Minibinder design against the Phytophthora mixed lineage kinase domain-containing protein

The target was the mixed lineage kinase domain-containing protein from Phytophthora, or possibly one domain of it.

Target sequence: MIPSDMDDLQVPGAGSVAETLLCIQHLCVHMDEARPACTRVATRLQNLQHELRRMSEEGHPPALESLAGYVEVFANFLQLLRKYHNKHHIFRVAEHQKMTERLKQINDQLVRVFAALDVGAPTNWDTSWQDDCRLQEQALTNSVDKSCNGLVTVT

Starting binder sequence: GLPKKEAKKYVKKQAKIYGKELHKILKKELKELGVEVEVDEEQSTNLLVLFVNRMIDKSPPKYFTEKQLEKNLELAMKHILKIIRQIFKEAQ

Predicted starting complex, target first:
């Protein structure tokens, strides 16, 4: 089977969209506290890829200028995953705020990409995102407690 | 003394000073081991804030002096250094 033009799009700093999605899916498993949110973003990207492939196969590919955001979100997300996957809990705690801010930017970017490409977004997007973020923060609290074990407050 | 909420504000302010020191120590010690430092100054500061805030939350006293908070920042810094030193000791 010949890959579609959508799967062969090149991601800056990586390979094709198809190759980048596989790498993203592998790295998400190692995101610890951020695994739920990262896995959902990866699933959203996979769904977007499938929809764009369908549009292209039906003879209605998106305009090339509209695809810049699509490719860019893959690049940005892969960069985040490569930086933050599989870290010791002390470093995950240290880097949490910056990582979370970047992940929110990627989620916001993905929302805009769905809108720009006129691909239907799930109605539960905001609720699911907020739930993922809540679980991430709860898991972080547990990692902080683990790291603070044995530390005694001076009173 | 300061109630817990105001104590956390004081800690957030002062953690910038201790975070600079923590980062400087880590950069020096890890450089001597040939290890690139993965934690920058802002992240060092955020670690201290999170640790001391947790110490405050779990503490029975409801009021803290500024001296007590400075001592807790120092203790948190030493604890973080102990953890990080152990990680790299085991990696060798």
């Amino acid at each position: 089977m010949i890959p579609s033009d959508m799967d062969d799009l090149q991601v800056p700093g990586a390979g094709s969209v198809a190759e980048t999605l596989l790498c993203i899916q592998h790295l998400c498993v190692h995101m610890d506290e951020a695994r739920p949110a990262c896995t959902r973003v990866a699933t959203r990207l996979q769904n977007l890829q499938h929809e764009l492939r369908r549009m292209s196969e039906e003879g209605h590919p998106p305009a090339l200028e509209s695809l810049a955001g699509y490719v860019e979100v893959f690049a940005n997300f892969l960069q985040l995953l490569r930086k933050y996957h599989n870290k010791h809990h002390i470093f995950r705690v240290a880097e949490h705020q910056k990582m979370t801010e970047r992940l929110k930017q990627i989620n916001d970017q993905l929302v805009r990409v769905f809108a720009a490409l006129d691909v239907g977004a799930p109605t539960n997007w905001d609720t699911s995102w907020q739930d993922d973020c809540r679980l991430q923060e709860q898991a972080l609290t547990n990692s902080v407690d683990k790291s603070c074990n044995g530390l005694v407050t001076v009173t | 003394g300061l109630p817990k909420k105001e104590a956390k504000k004081y800690v957030k302010k002062q953690a910038k000073i201790y975070g600079k020191e923590l980062h400087k120590i880590l950069k020096k010690e890890l450089k001597e081991l040939g290890v690139e430092v993965e934690v920058d100054e802002e992240q060092s500061t955020n670690l201290l804030v999170l640790f001391v805030n947790r110490m405050i939350d779990k503490s029975p006293p409801k009021y803290f002096t500024e001296k007590q908070l400075e001592k807790n920042l120092e203790l948190a810094m030493k604890h973080i250094l102990k953890i990080i030193r152990q990680i790299f000791k085991e990696a060798q």

All structures and binding effects described here were computed rather than measured.

Upon L30Q and P61L in trial 1, the complex was predicted to form more readily than with the starting binder. Binder position 30, in helix 1, had no stable target contact as either residue. In a binder loop, P61 had rested against target T155, whereas L61 only grazed V154 and T155. Elsewhere, binder V37 gained contact with target F91, and binder F51 with target V144, so the benefit may have been indirect. Both mutations were kept, and this design became the reference.

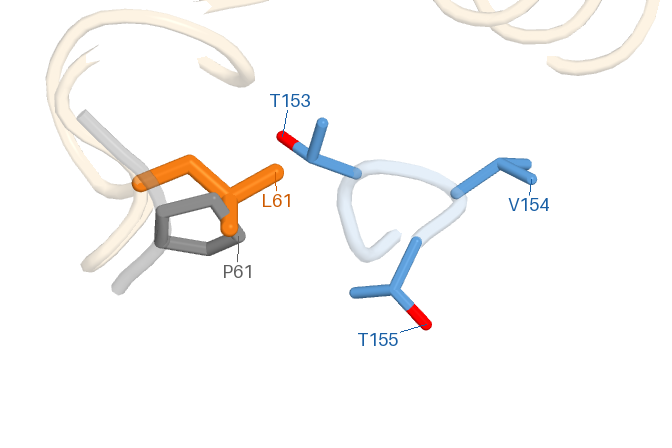
P61L beside target T153, V154 and T155, with the old side chain gray, the new one orange and target residues blue. In every panel, a dashed line is a polar contact in that particular model; a bond that most other predictions lack is treated as absent in the text.

In trial 2, L47W and Q68F left the binder's predicted potency about the same. In helix 2, W47 kept the leucine's contacts with target I90 and A94, reached F91 and hydrogen-bonded to the I90 backbone. In helix 3, F68 lay against target V154 and T155, which the glutamine had only brushed. Losses elsewhere, including the backbone hydrogen bond from binder M55 to target T153, may have offset these gains. Neither mutation was kept.

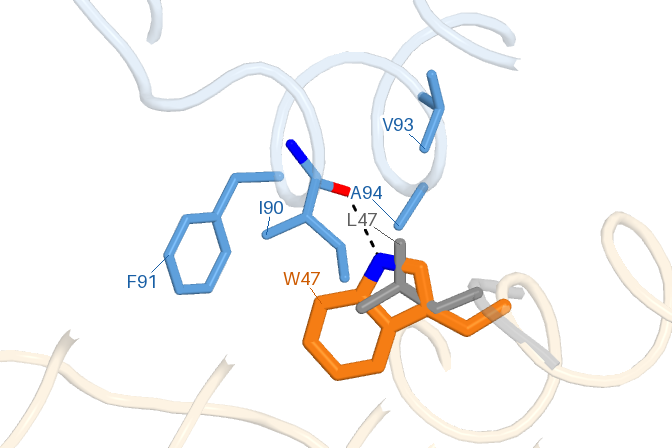
L47W with target I90, F91, V93 and A94.

The binder with L50F and F64M, in trial 3, underperformed the reference in predicted binding. L50 in helix 2 had touched target V93, and the larger phenylalanine also reached L140, T141 and V144. The binder's loop residue 64 exchanged its packing against target T153 for a glancing contact with V154. The wider hydrophobic contact at position 50 brought no net benefit, and the reference stood.

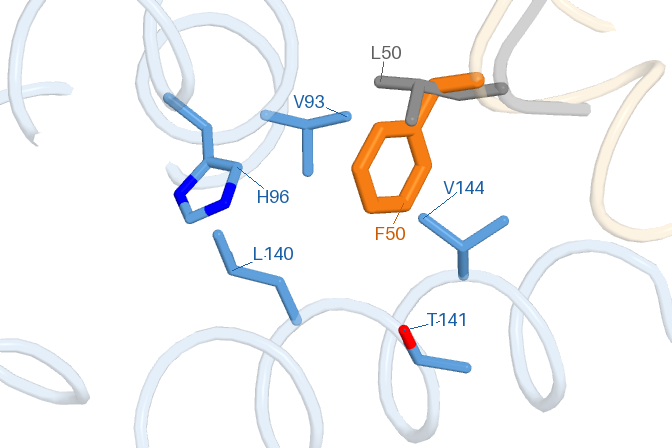
L50F with target V93, H96, L140, T141 and V144.

In trial 4, the computed effect of N46I and I87N on binding was detrimental. Binder N46, in helix 2, had hydrogen-bonded to the backbone of target A94, which an isoleucine side chain cannot do. In helix 3, N87 still lay against target H88, but offered a polar surface in place of a hydrophobic one. Either mutation could have been responsible, and both were dropped.

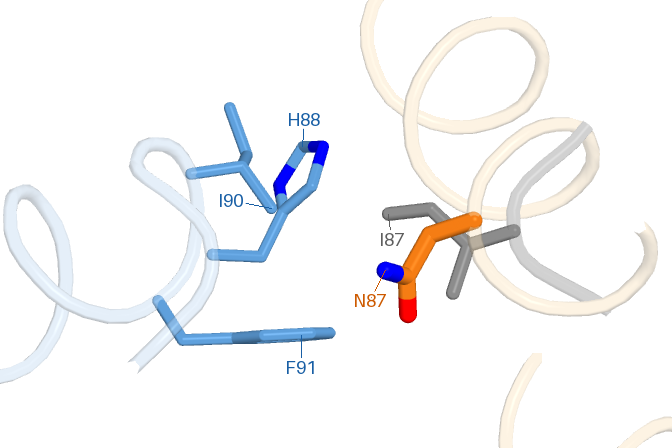
I87N with target H88, I90 and F91.

Our calculations for trial 5 indicated that Q43R and N72E strongly disfavored complex formation. In helix 2, R43 replaced a hydrogen bond to target E95 with a salt bridge, but also brought its positive charge near target K87. In helix 3, N72 had touched target T153 and hydrogen-bonded to the V154 backbone, while E72 held no lasting contact. Charge repulsion and a loosened hold on the target's terminal loop may both have contributed. The pair was discarded.

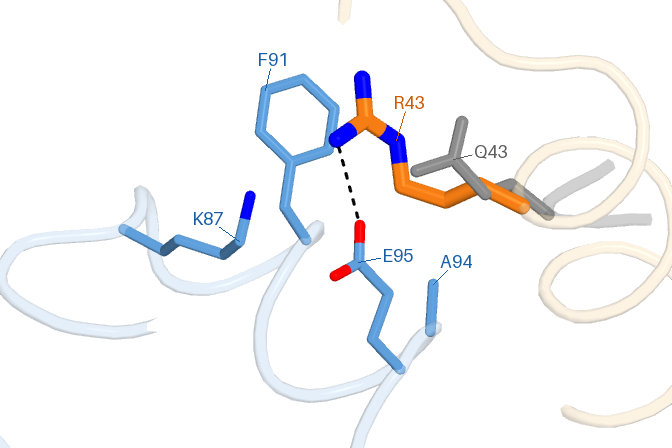
Q43R with target K87, F91, A94 and E95.

Upon P3S and N72Y in trial 6, the modelled complex formed less readily. Binder loop position 3 stayed out of contact with the target. Y72 only skimmed target V154, giving up the asparagine's hydrogen bond and its contact with T153, and binder M55 and S59 also lost interactions with that threonine. This made N72Y the likelier cause, although it was not tested alone. Neither was retained.

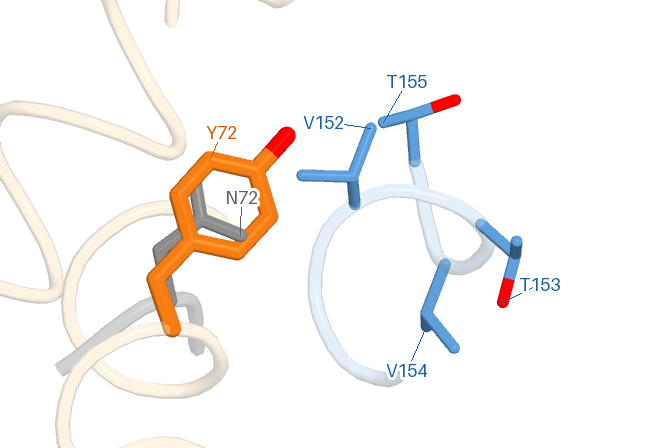
N72Y with target V152, T153, V154 and T155.

In trial 7, R54Y and N72Q rendered the binder much less potent in the predictions. Binder R54, in helix 2, had formed a salt bridge with target D145 and lain along T141 and V144. Tyrosine hydrogen-bonded to D145 but could not complement its charge. Binder Q72 bonded to the backbone of target V152 and V154, yet no longer touched T153. The new hydrogen bonds apparently did not make up for the losses, and the reference was unchanged.

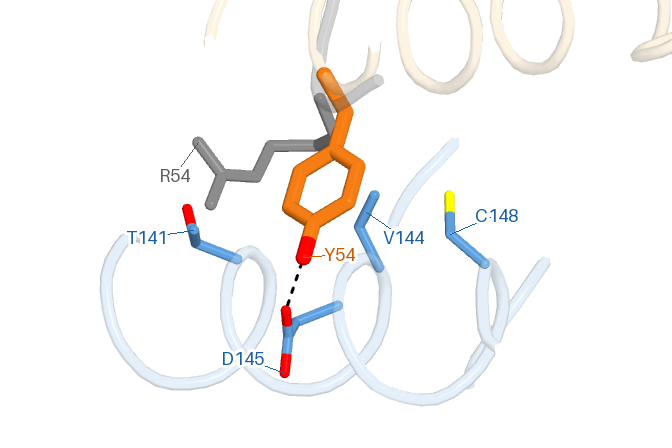
R54Y with target T141, V144, D145 and C148.

The binder with Q43Y and N46I, in trial 8, was predicted to bind less well than the reference. Y43 preserved the glutamine's contact with target A94 and its hydrogen bond to E95. I46 sat against target A94 without bonding to its backbone. That bond had also disappeared in trial 4, suggesting that the asparagine was useful, though neither trial isolated it. Both mutations were set aside.

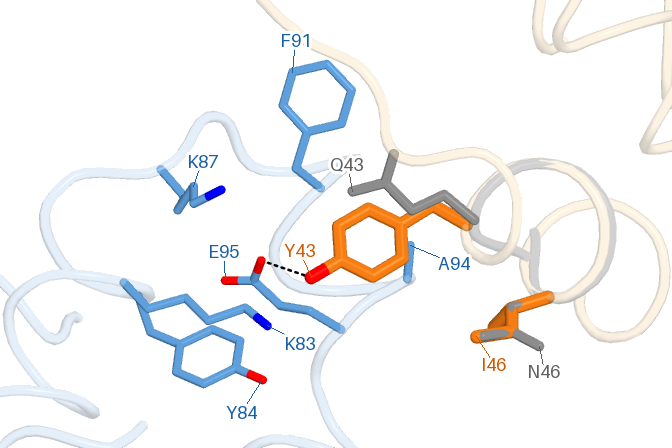
Q43Y and N46I with target K83, Y84, K87, F91, A94 and E95.

In trial 9, Q43Y and K58Q had an unfavorable effect on predicted binding. Y43 hydrogen-bonded to target K87 and E95 and lay against F91 and A94. Binder position 58, in helix 2, remained at the fringe of target D145, but losing its positive charge may have weakened a longer-range attraction. As in trial 8, binder F51 lost target V144 and binder R54 lost target T141, so the tyrosine may have shifted the helix. Neither mutation was kept.

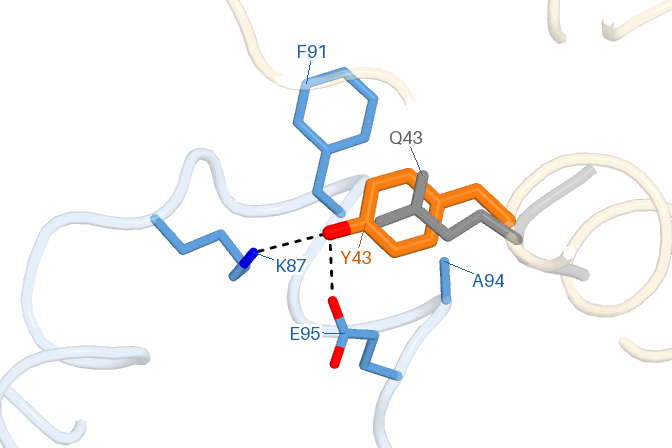
Q43Y with target K87, F91, A94 and E95.

For trial 10, our calculations indicated that Q68T and L75Y, both in helix 3, disfavored complex formation. Position 68 stayed in marginal contact with target V154 and T155. L75 had touched target V154, and tyrosine added L151 and V152, while binder F51 parted from target V144. The contacts did not clearly explain the decline, and the reference stood.

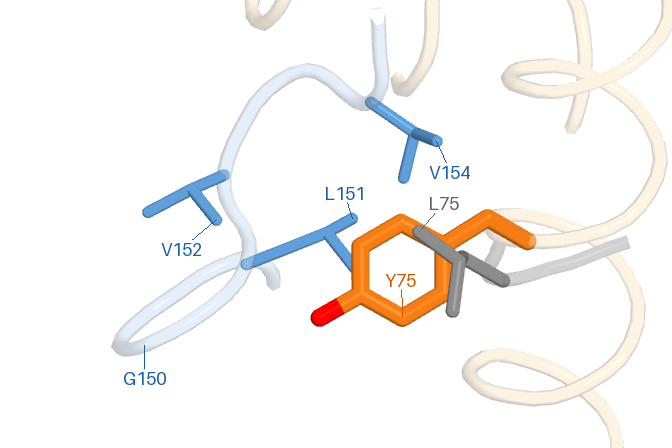
L75Y with target G150, L151, V152 and V154.

Upon F51H and N72L in trial 11, the complex was predicted to form far less readily. Binder F51, in helix 2, had nestled among target I90, V144, S147 and C148. Histidine is more polar than this largely hydrophobic patch would be expected to favor, and leucine at binder position 72 cannot make a side-chain hydrogen bond. The mutant could not be placed reliably on the target, so these explanations remained tentative. It was discarded.

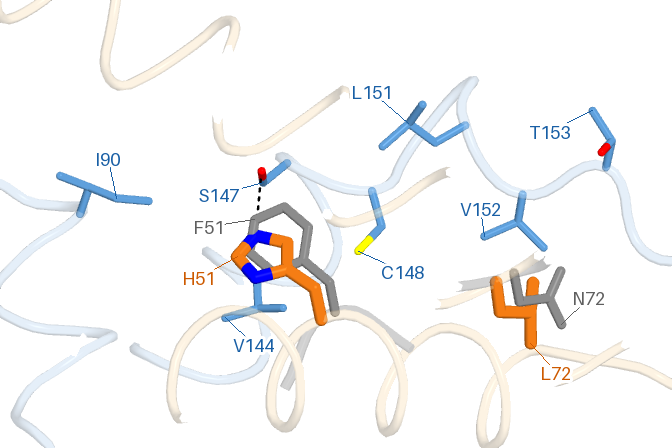
F51H and N72L with target I90, V144, S147, C148, L151, V152 and T153.

In trial 12, N72Y and H79N greatly reduced the binder's predicted potency. Y72 this time kept a hydrogen bond to the backbone of target V154. N79 in helix 3, like the histidine, bonded to the backbone of target S147 and touched L151. Binder residue 72 lost target T153 and binder K71 lost target V154, but these modest changes did not account for so large a drop. Neither mutation was carried forward.

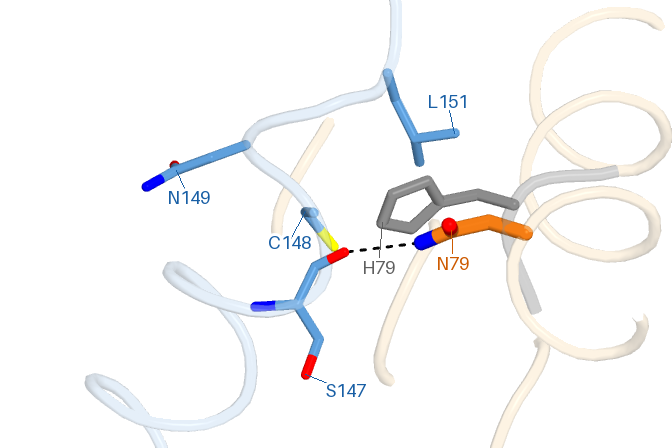
H79N with target S147, C148, N149 and L151.

The binder with D40Y and S44V, in trial 13, was predicted to outbind the reference. Neither loop position 40 nor position 44 in helix 2 held a persistent target contact before or after. Binder Q43 gained target F91 and binder L50 gained target V144, while binder F51 lost target I90. The more hydrophobic residues may have changed how helix 2 settled, but no direct contact explained the gain. This design became the reference.

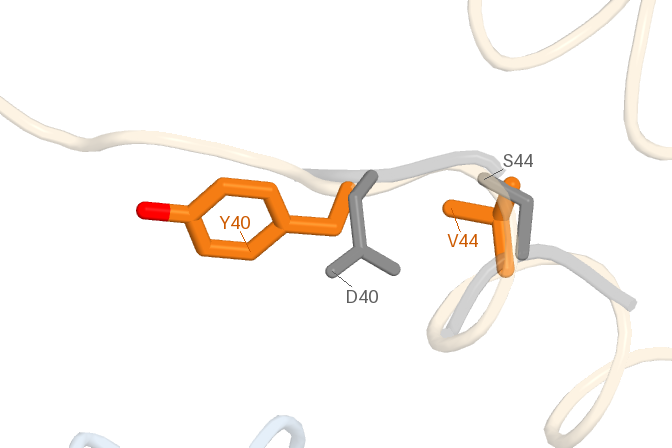
D40Y and S44V, with no target residue near enough to be drawn.

In trial 14, the modelled effect of V37Y and I84M on binding was strongly detrimental. Binder V37, in a loop, and I84, in helix 3, both lay against target F91, as did their replacements. Binder Q43 lost its contact with target A94, and binder L50 with target V144. Longer side chains around the target's phenylalanine may have displaced other parts of the interface. Both were dropped.

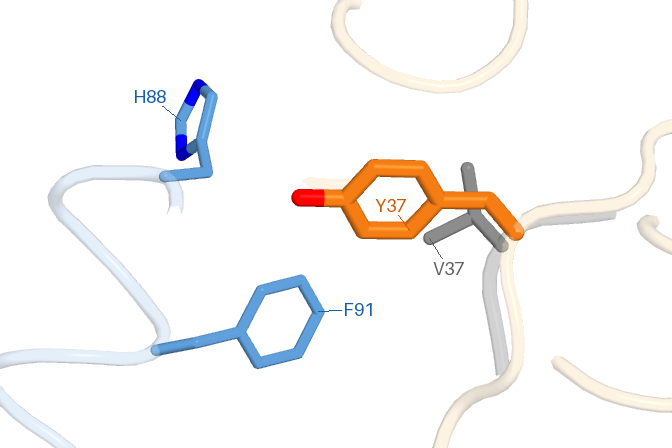
V37Y with target H88 and F91.

Our calculations for trial 15 indicated that V37F and L47I greatly disfavored complex formation. F37 still touched target F91, and I47 still touched target I90 and A94, so the contacts offered no explanation. Together with trial 14, the result hinted that an aromatic ring fitted poorly at binder position 37, although the branched isoleucine could also have strained helix 2. The reference was retained.

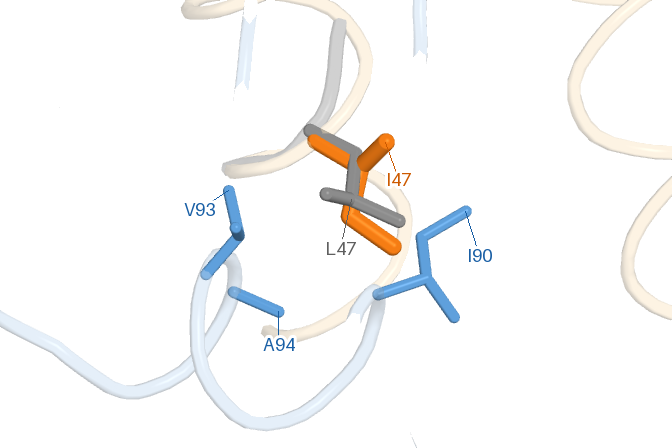
L47I with target I90, V93 and A94.

Upon N72F and L75E in trial 16, the computed complex formed less readily. In the current reference, N72 rested against target V154 without its earlier hydrogen bond, and phenylalanine made only slight contact there. L75 had brushed target L151 and V152, whereas E75 brushed just L151, placing a charge beside a hydrophobic residue. Either change could have hurt, and neither was kept.

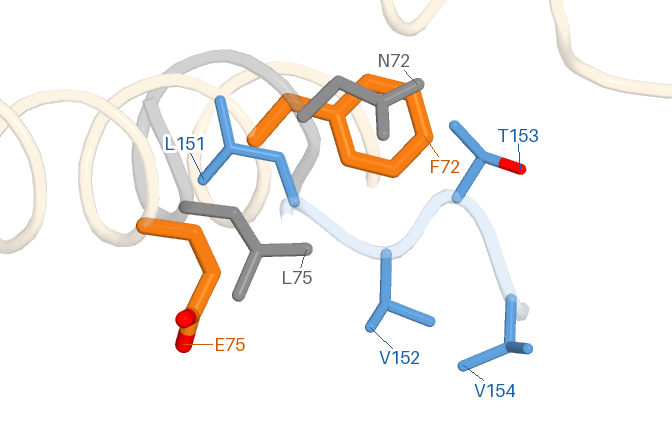
N72F and L75E with target L151, V152, T153 and V154.

In trial 17, L33E and L50F made the binder less potent in the predictions. Position 33, in helix 1, did not engage the target, although a glutamate there might have disturbed the binder's own packing. F50 kept target V93 and V144 and added L140. As in trial 3, a design with this larger residue reached more of the target yet fared worse, and it was set aside.

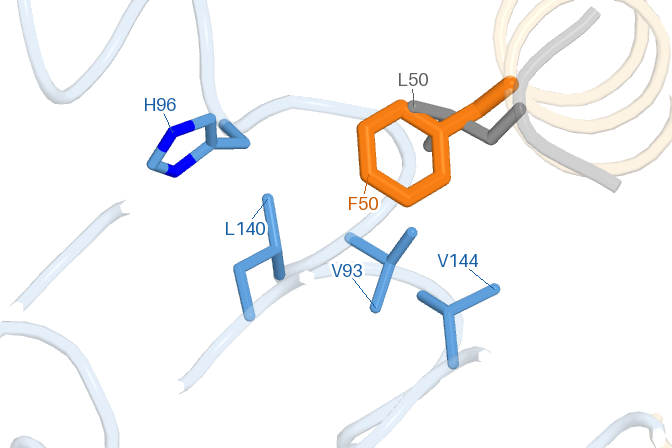
L50F with target V93, H96, L140 and V144.

The binder with E38T and F64M, in trial 18, roughly matched the reference in predicted binding. Both positions lay in binder loops at the edge of the interface, where residue 38 lost a faint contact with target F91 and residue 64 gained one with target V154. This pointed tentatively to L50F as the liability in trial 3, although F64 had been more engaged then. Neither mutation was kept.

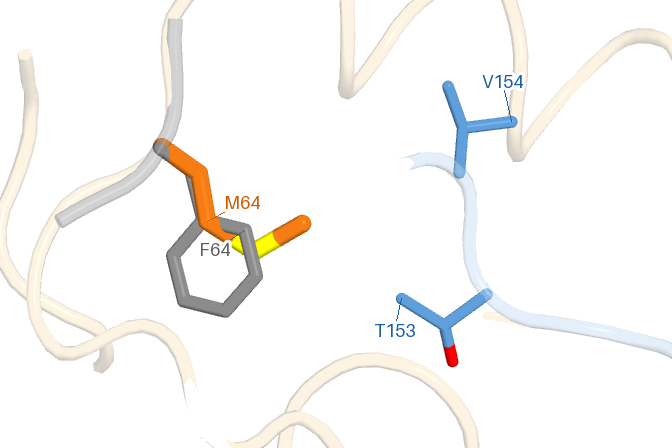
F64M with target T153 and V154.

The best design overall came from trial 13 and carried L30Q, D40Y, S44V and P61L. It was predicted to bind far better than the starting binder, and its interface was modelled with confidence.

Final binder sequence: GLPKKEAKKYVKKQAKIYGKELHKILKKEQKELGVEVEVYEEQVTNLLVLFVNRMIDKSPLKYFTEKQLEKNLELAMKHILKIIRQIFKEAQ

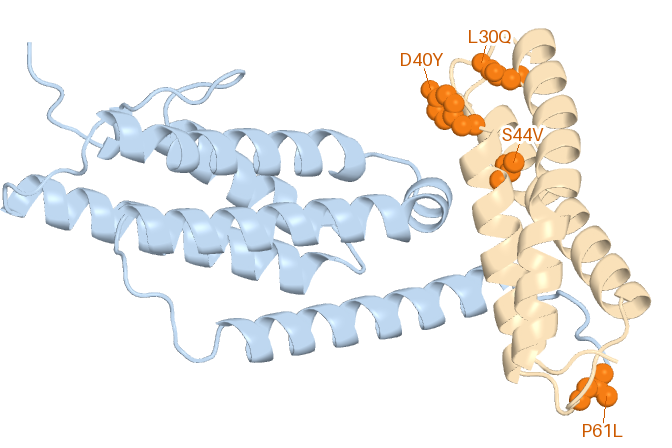
The final complex, with the target pale blue, the binder pale orange and side chains that differ from the start as orange spheres.

The predictions favored a binder that covered the target's hydrophobic surface with mostly aliphatic side chains: V37, V39 and I84 against target F91, L47 and I83 against target I90, I87 against target H88, L50 against target V93 and V144, and M55 against target L151. Binder F51 supplied an aromatic ring against target V144, S147 and C148. Around these, the favored design paired acidic E42 with target K98 and basic R54 with target D145. Its polar Q43, N46 and H79 hydrogen-bonded to target E95 and the backbones of A94 and S147, respectively, while its Q68 and N72 lay against target V154.

The predictions argued against replacing binder N72, placing aromatic residues at 37 or 50, enlarging Q43, making 46 hydrophobic, or removing the positive charge at 54 or 58. Each caution rested on paired mutations. Extra contact from a bulkier side chain was not enough to improve predicted binding, and the favored changes lay at or beyond the edge of the interface, leaving its central side chains in place.